# Interface edits in a minibinder against a clostridial sporulation protein

The starting design is an 82-residue minibinder that rests its first helix and third strand against the strands and adjoining loops of a sporulation protein from Clostridia. The target sequence may be one domain of that protein.

Target: MLGAAIVTVTGRGEAVISNYKGILEYEDSFIRVQTKTCRIRITGVRLAIDYYTNEEMKITGSIDTIEYEN

Starting design: PRYDAAARAFDRLLSSLPPASQAKGRVLRDRLVAEADAASAAGEVPRVRGELTLTKRSGRPIRIRVETNPRDPGEFLIRPIQ

Predicted starting complex, target first:
Amino acid sequence: MLGAAIVTVTGRGEAVISNYKGILEYEDSFIRVQTKTCRIRITGVRLAIDYYTNEEMKITGSIDTIEYEN
Amino acid sequence: PRYDAAARAFDRLLSSLPPASQAKGRVLRDRLVAEADAASAAGEVPRVRGELTLTKRSGRPIRIRVETNPRDPGEFLIRPIQ
């Protein structure tokens, strides 16, 4: 539980997710990210993963929603 | 192996892709890890770079650029740019 995902959103154009486990879905309108405790669903337009490492990922585009699942 | 964690980082994206793309991605991953391990075994700082175009589940292309992370040479920096 202490390794919770951290989501840092800058405006509607950028989100950085830390402490994630994997990328389950990656489309230009829909990205789903697995974490230890939940899944994070990002929707929008022209979404792209700018980069990722083992520790963090940066999503860019026009973000419409960020939802926590389960 | 020294670059096992870097291999796992690469794999984080592959699960989002169709099986054929996953297989192609794993081939690149394995090559880059071997290159990094060989450079390290020779006493060099690995400077690995690779690029591959795969297909998303939507059928659209995705270009993946992989390199050793300059801030942490034991880690891959991966840019899955459209």
């Amino acid at each position: 539980m202490l390794g919770a995902a951290i989501v840092t959103v800058t405006g509607r154009g950028e989100a950085v997710i830390s402490n994630y486990k994997g990328i389950l879905e990656y489309e230009d309108s829909f990205i789903r990210v697995q974490t230890k405790t939940c899944r994070i669903r990002i929707t929008g337009v022209r979404l792209a993963i700018d980069y990722y490492t083992n520790e963090e990922m940066k999503i860019t585009g026009s973000i419409d929603t960020i939802e926590y699942e389960n | 192996p020294r670059y096992d964690a870097a291999a796992r980082a690469f794999d984080r994206l592959l699960s989002s892709l169709p099986p054929a793309s996953q297989a192609k991605g794993r081939v690149l991953r394995d090559r880059l890890v071997a290159e990094a391990d060989a450079a390290s075994a020779a006493g060099e700082v690995p400077r690995v770079r690779g690029e591959l175009t795969l297909t998303k589940r939507s059928g659209r292309p995705i270009r993946i650029r992989v390199e050793t992370n300059p801030r942490d040479p034991g880690e891959f920096l991966i840019r899955p740019i459209q």

On binder helix 1, R12, L13 and S16 cover much of the target stretch from Y20 to Y26, and L13 also reaches target Y52. On binder strand 3, I78 pairs backbone to backbone with target Y52, while L77, R79 and P80 meet target residues I49 to Y52. Binder S58 and R60 add polar contacts with target E27 and D28.

All structures and binding effects here are computed, and would need experiments to confirm them. Each round edits the current lead, meaning the best binder so far.

## Round 1: S15E/I78V

The likely effect of S15E/I78V is weaker predicted binding. In the starting design, binder S15 hydrogen-bonds to the backbone of target I23, and binder I78 lies against target Y52. The edited binder cannot be placed reliably on the target, so there are no new contacts to compare and neither edit can be blamed alone. The starting design remains the current lead.

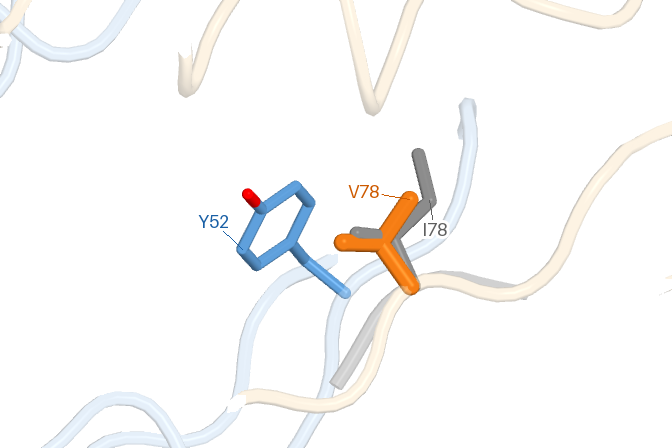
I78V is shown beside target Y52, with the old side chain in gray, the new one in orange and the target in blue. Only one of the repeated predictions is pictured each time, with dashes for its possible hydrogen bonds; a bond that most other predictions lack is treated as absent in the text.

## Round 2: L13F

The L13F change seems to help predicted binding a great deal. On helix 1, phenylalanine touches the same target residues as leucine did: I23, Y26 and Y52. Its larger, flat ring probably fills the space among these nonpolar and aromatic side chains more completely. The gain comes even though the backbones of binder residues 10 and 13 lose their hydrogen bonds to target Y52. L13F is carried forward.

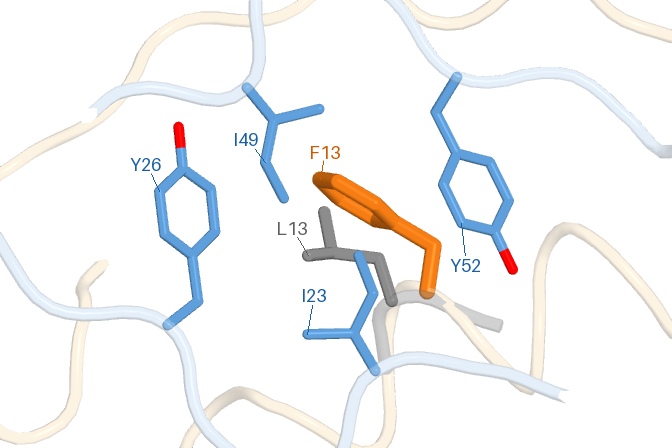
L13F is shown with target I23, Y26, I49 and Y52.

## Round 3: S58Y

Should S58Y be adopted, the target is expected to be held far more weakly. This binder loop serine hydrogen-bonds to target E27 through both its backbone and its side chain. Tyrosine keeps the backbone bond, but its side chain only rests against the glutamate. A short hydroxyl group appears to suit this carboxylate better than one at the far end of a ring. S58 stays.

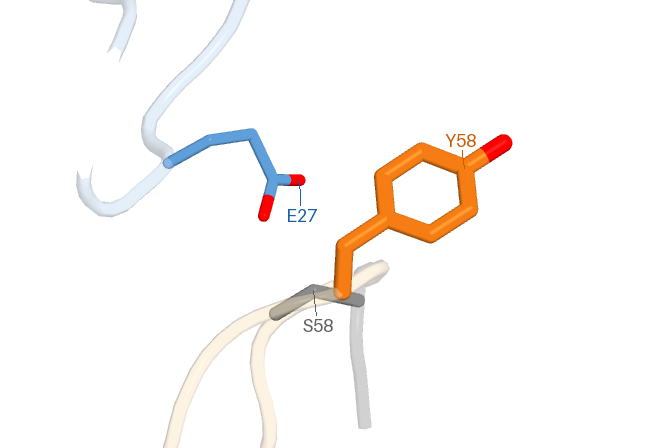
S58Y is shown next to target E27.

## Round 4: A5V/F76Y

The binder with A5V/F76Y is predicted to underperform the current lead by a wide margin. Binder A5, on helix 1, only grazes target N54, and binder F76, on strand 3, has little contact with target Y52, T53 and N54. The variant yields no dependable bound structure, and such marginal contacts do not explain the loss. Both edits are dropped.

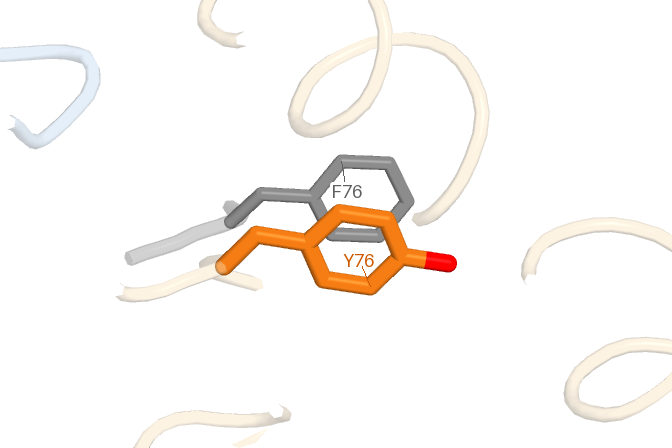
F76Y is shown with no target residue near enough to be drawn.

## Round 5: A9L

What A9L produces is much weaker predicted binding. On helix 1, alanine sits against target N54 and makes a backbone hydrogen bond to target Y52. Leucine touches target Y52, T53 and N54, but that bond disappears, as does the backbone pairing of binder R12 with target I23. The extra bulk may push the helix out of position, so touching more residues need not mean a better fit. The edit is set aside.

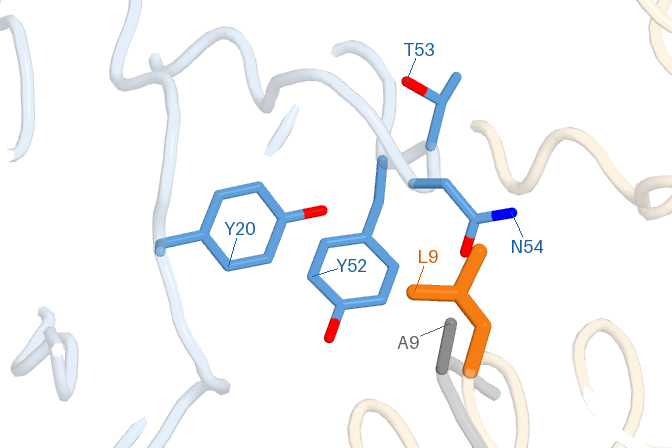
A9L is shown with target Y20, Y52, T53 and N54.

## Round 6: A9M

The likely effect of A9M is that modelled binding gets weaker. Like leucine, methionine spreads over target Y52, T53 and N54 and gives up the backbone bond to Y52. Binder E75 also loses contact with target N54. The penalty is smaller than for leucine, perhaps because an unbranched, flexible chain adapts more easily to a tight space. The current lead keeps A9.

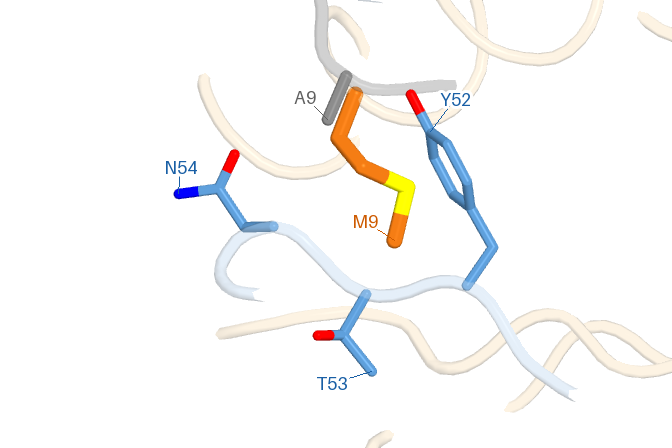
A9M is shown with target Y52, T53 and N54.

## Round 7: R12S/I78V

The R12S/I78V change seems to help, according to the prediction. Binder R12 lies along target K21 and G22 and bonds to the K21 backbone. Serine gives up those contacts, keeps the backbone pairing with target I23 and adds a hydrogen bond to target Y52, while binder A9 loses its own bond to that tyrosine. Valine at binder position 78 preserves both the pairing and the packing with target Y52.

The new serine bond is a plausible source of the gain, though neither edit is tested alone. I78V is evidently tolerated here, which casts suspicion on S15E in round 1. Both R12S and I78V are carried forward.

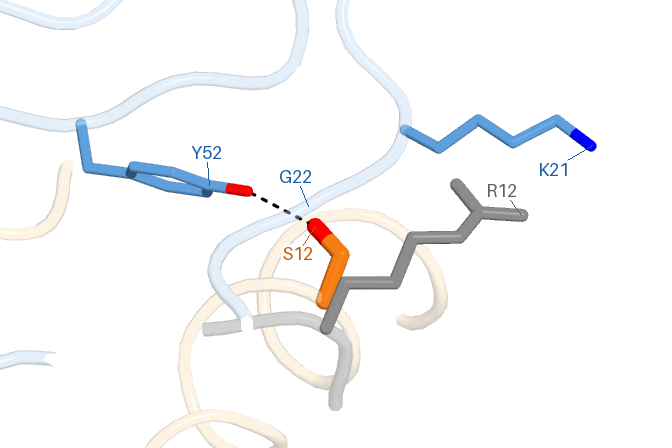
R12S is shown with target K21, G22 and Y52.

## Round 8: V78A

Should V78A be adopted, the predicted hold on the target will be far weaker. Alanine still pairs with and touches target Y52, but helix 1 rearranges its contacts. Binder S12 loses its bonds to target I23 and Y52, binder S15 loses its bond to target I23, and binder A5 and A9 gain backbone bonds to target N54. Valine's bulk on strand 3 may therefore help seat the helix. V78 stays.

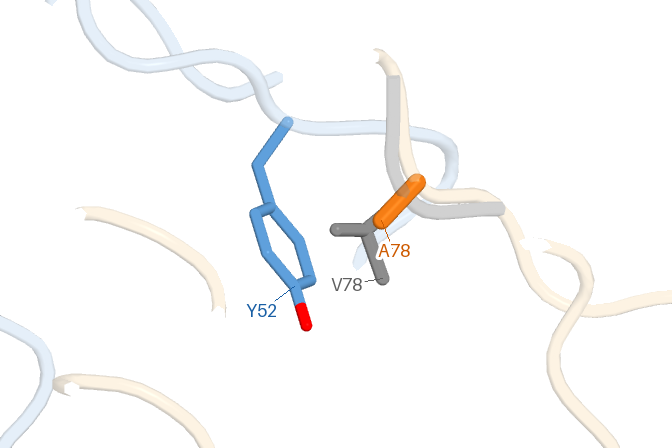
V78A is shown beside target Y52.

## Round 9: S16A

The binder with S16A is predicted to outbind the current lead. Alanine keeps this helix position's backbone bond to target I23 and its packing against target I23 and E25, and it adds contact with target L24. The serine hydroxyl has no hydrogen-bond partner on the target, so removing it probably lowers the cost of burial. Alanine also favors a helix. S16A is carried forward.

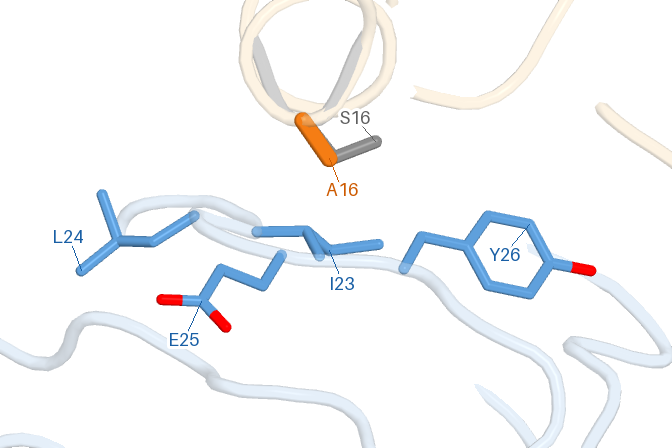
S16A is shown with target I23, L24, E25 and Y26.

## Round 10: A5P/V78E

What A5P/V78E produces is far weaker computed binding. Binder P5 gains a backbone bond to target N54, and binder E78 keeps the pairing with target Y52 while lying against it. Binder S12, however, loses its backbone pairing with target I23 and its bond to target Y52, bonding instead to the I23 backbone through its side chain. Proline may distort the helix, and a charge beside the aromatic ring may be costly to bury, but the effects cannot be separated. Neither edit is kept.

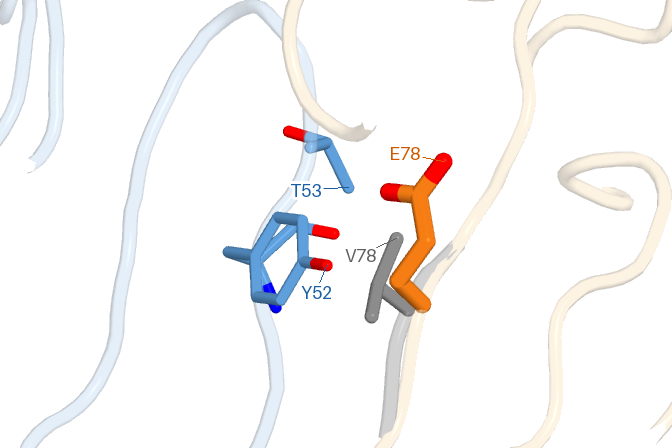
V78E is shown with target Y52 and T53.

## Round 11: K56A/E75K

The likely effect of K56A/E75K is much weaker predicted binding. Binder K56, on strand 1, lies across target Y26 and E27 and forms a salt bridge with target D28, and alanine loses nearly all of this. At binder loop position 75, lysine turns a like-charge approach to target E55 into a salt bridge. That looks favorable, so the loss of K56 is the more probable cause, although it is not isolated. Both edits are dropped.

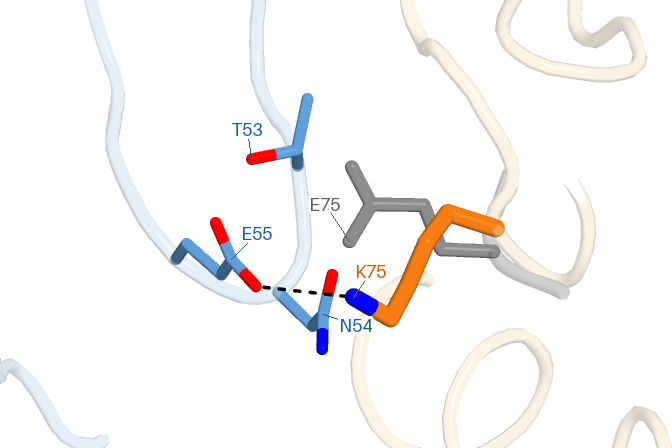
E75K is shown with target T53, N54 and E55.

## Round 12: A9E

The A9E change seems to hurt predicted binding. Where alanine touches only target N54, glutamate also reaches target T53 and hydrogen-bonds to the N54 backbone, but binder L77 comes away from target Y51. Leucine, methionine and glutamate all fall short of alanine, which suggests that size is the difficulty. A9 stays.

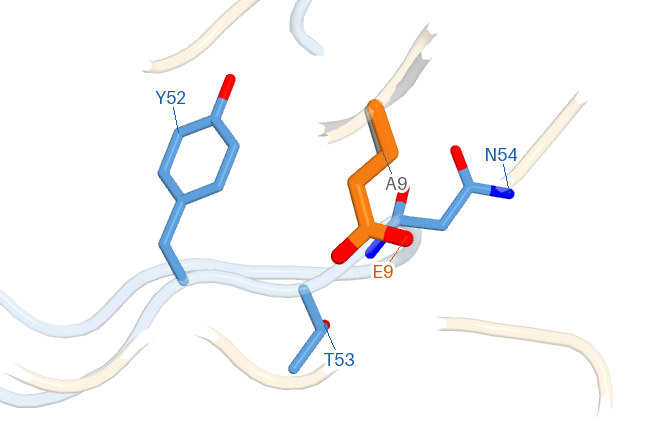
A9E is shown with target Y52, T53 and N54.

## Round 13: E75D

Should E75D be adopted, the target is predicted to be held about equally tightly. The shorter acid no longer sits close to target E55, still touches target N54 and gains a bond to its backbone. Elsewhere, binder F13 loses contact with target I23. These changes may cancel, or this loop position may contribute little. The current lead is unchanged.

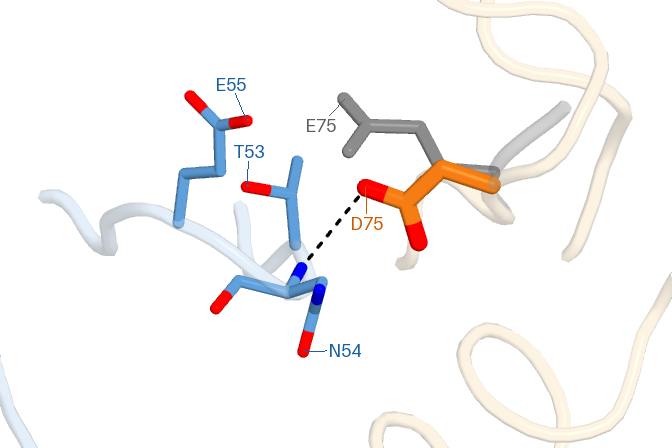
E75D is shown with target T53, N54 and E55.

## Round 14: A5L/F76V

The binder with A5L/F76V falls far short of the current lead in predicted binding. Both positions only brush the target before and after the edits. Binder A9 gains contacts with target Y52, T53 and N54, while binder S12 loses its backbone pairing with target I23. The edited residues' own contacts do not explain the result, and they may instead affect how the binder holds its helix against its strands. Neither edit is kept.

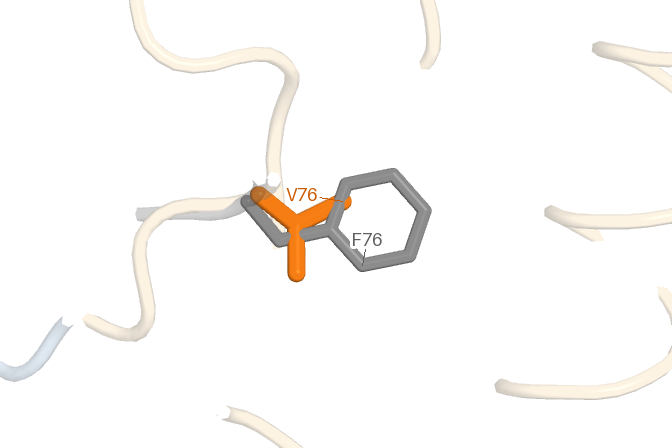
F76V is shown without target residues, as none lies close enough.

## Round 15: L17F/P80R

What L17F/P80R produces is tighter predicted binding. Binder loop residue L17 has no consistent contact with the target, whereas phenylalanine reaches target Y26. On strand 3, arginine trades proline's packing against target I49 and D50 for contact with target A48 and a backbone-to-backbone bond with D50. Unlike proline, arginine has a backbone NH, which may let the strand pairing extend. Binder V78 also regains packing against target Y52, while binder R79 leaves target Y51. Either edit could supply the gain, and both are carried forward.

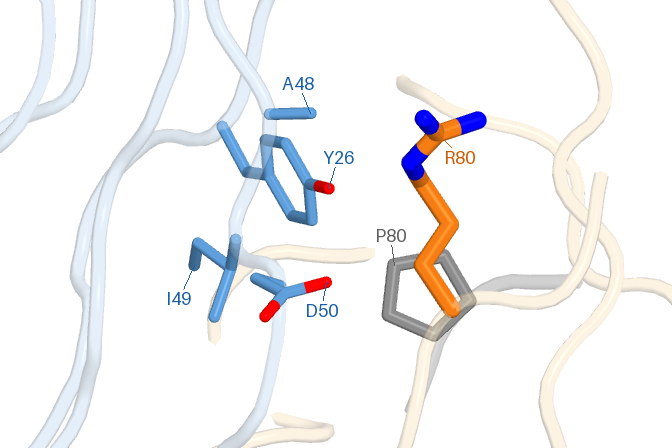
P80R is shown with target Y26, A48, I49 and D50.

## Round 16: E75L

The likely effect of E75L is that computed binding gets neither appreciably stronger nor weaker. Leucine removes the negative charge near target E55 and rests against target N54. Binder R80 gains packing against target D50, and binder A16 loses its backbone bond to target I23. Together with E75D, this suggests that the like-charge approach costs little. The current lead keeps E75.

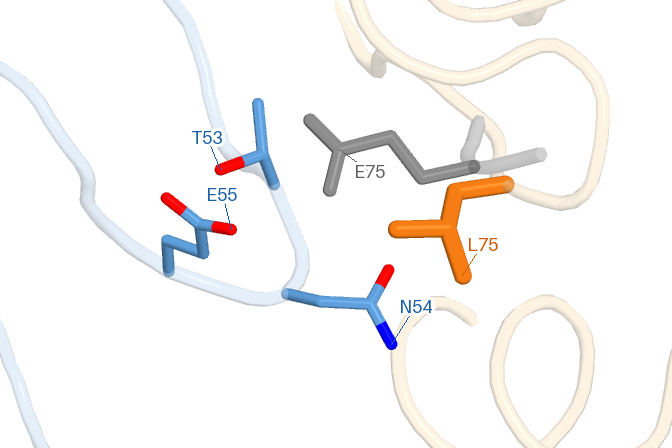
E75L is shown with target T53, N54 and E55.

## Round 17: F13W/A16W

The F13W/A16W change seems to hurt predicted binding severely. In the current lead, binder F13 sits among target I23, Y26 and Y52, and binder A16 lies against target I23 and E25. With both replaced, no trustworthy binding arrangement emerges. Two tryptophans one helical turn apart probably overfill this surface, though either might be responsible alone. Both edits are dropped.

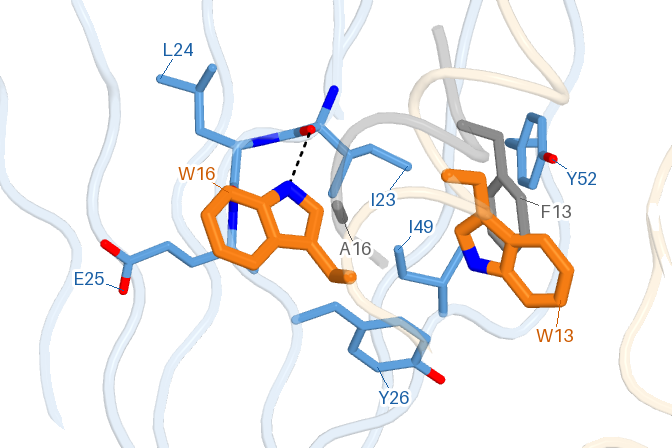
F13W and A16W are shown with target I23, L24, E25, Y26, I49 and Y52.

## Final design: R12S/L13F/S16A/L17F/I78V/P80R

The best design overall is the one from round 15. It is predicted to bind far better than the starting design, and its interface is modelled with confidence.

Final sequence: PRYDAAARAFDSFLSAFPPASQAKGRVLRDRLVAEADAASAAGEVPRVRGELTLTKRSGRPIRIRVETNPRDPGEFLVRRIQ

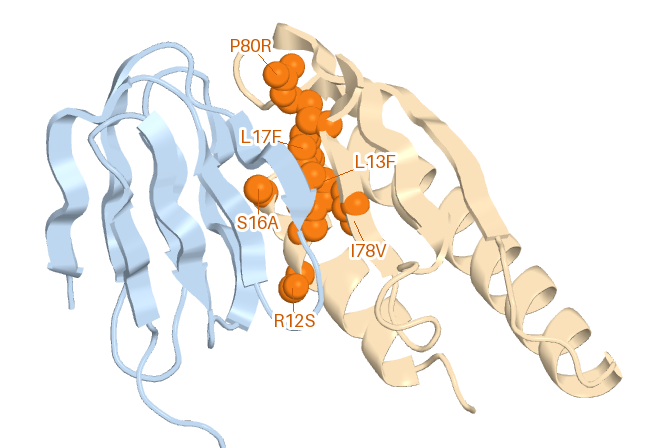
The whole final complex is shown with the target in pale blue, the binder in pale orange and the side chains that differ from the start as orange spheres.

## What this target wants from a binder

The predictions favor a binder that covers target I23, Y26 and Y52 with well-fitted nonpolar groups. Phenylalanine at binder position 13 has the strongest support as a single edit, and phenylalanine at 17 adds contact with target Y26 as part of a favorable pair. Around them, helix 1 does best with small residues: alanine at 9 and 16, and hydrogen-bonding serines at 12 and 15.

Along binder strand 3, the favored design pairs its backbone with target Y52 and D50. Valine at 78 serves much better than alanine, and arginine at 80 makes a backbone bond that proline lacks, although its separate contribution is unknown. At the acidic target residues E27 and D28, the predictions favor keeping binder S58 and probably K56, with binder R60 supplying another salt bridge. Binder position 75 accepts glutamate, aspartate or leucine about equally.

The predictions argue against larger residues at binder position 9, tyrosine at 58 and paired tryptophans at 13 and 16. Variants with glutamate at 15 or 78 also fare poorly, as do those that alter A5 or F76 despite their slight contact with the target, though each of these comes with a second edit.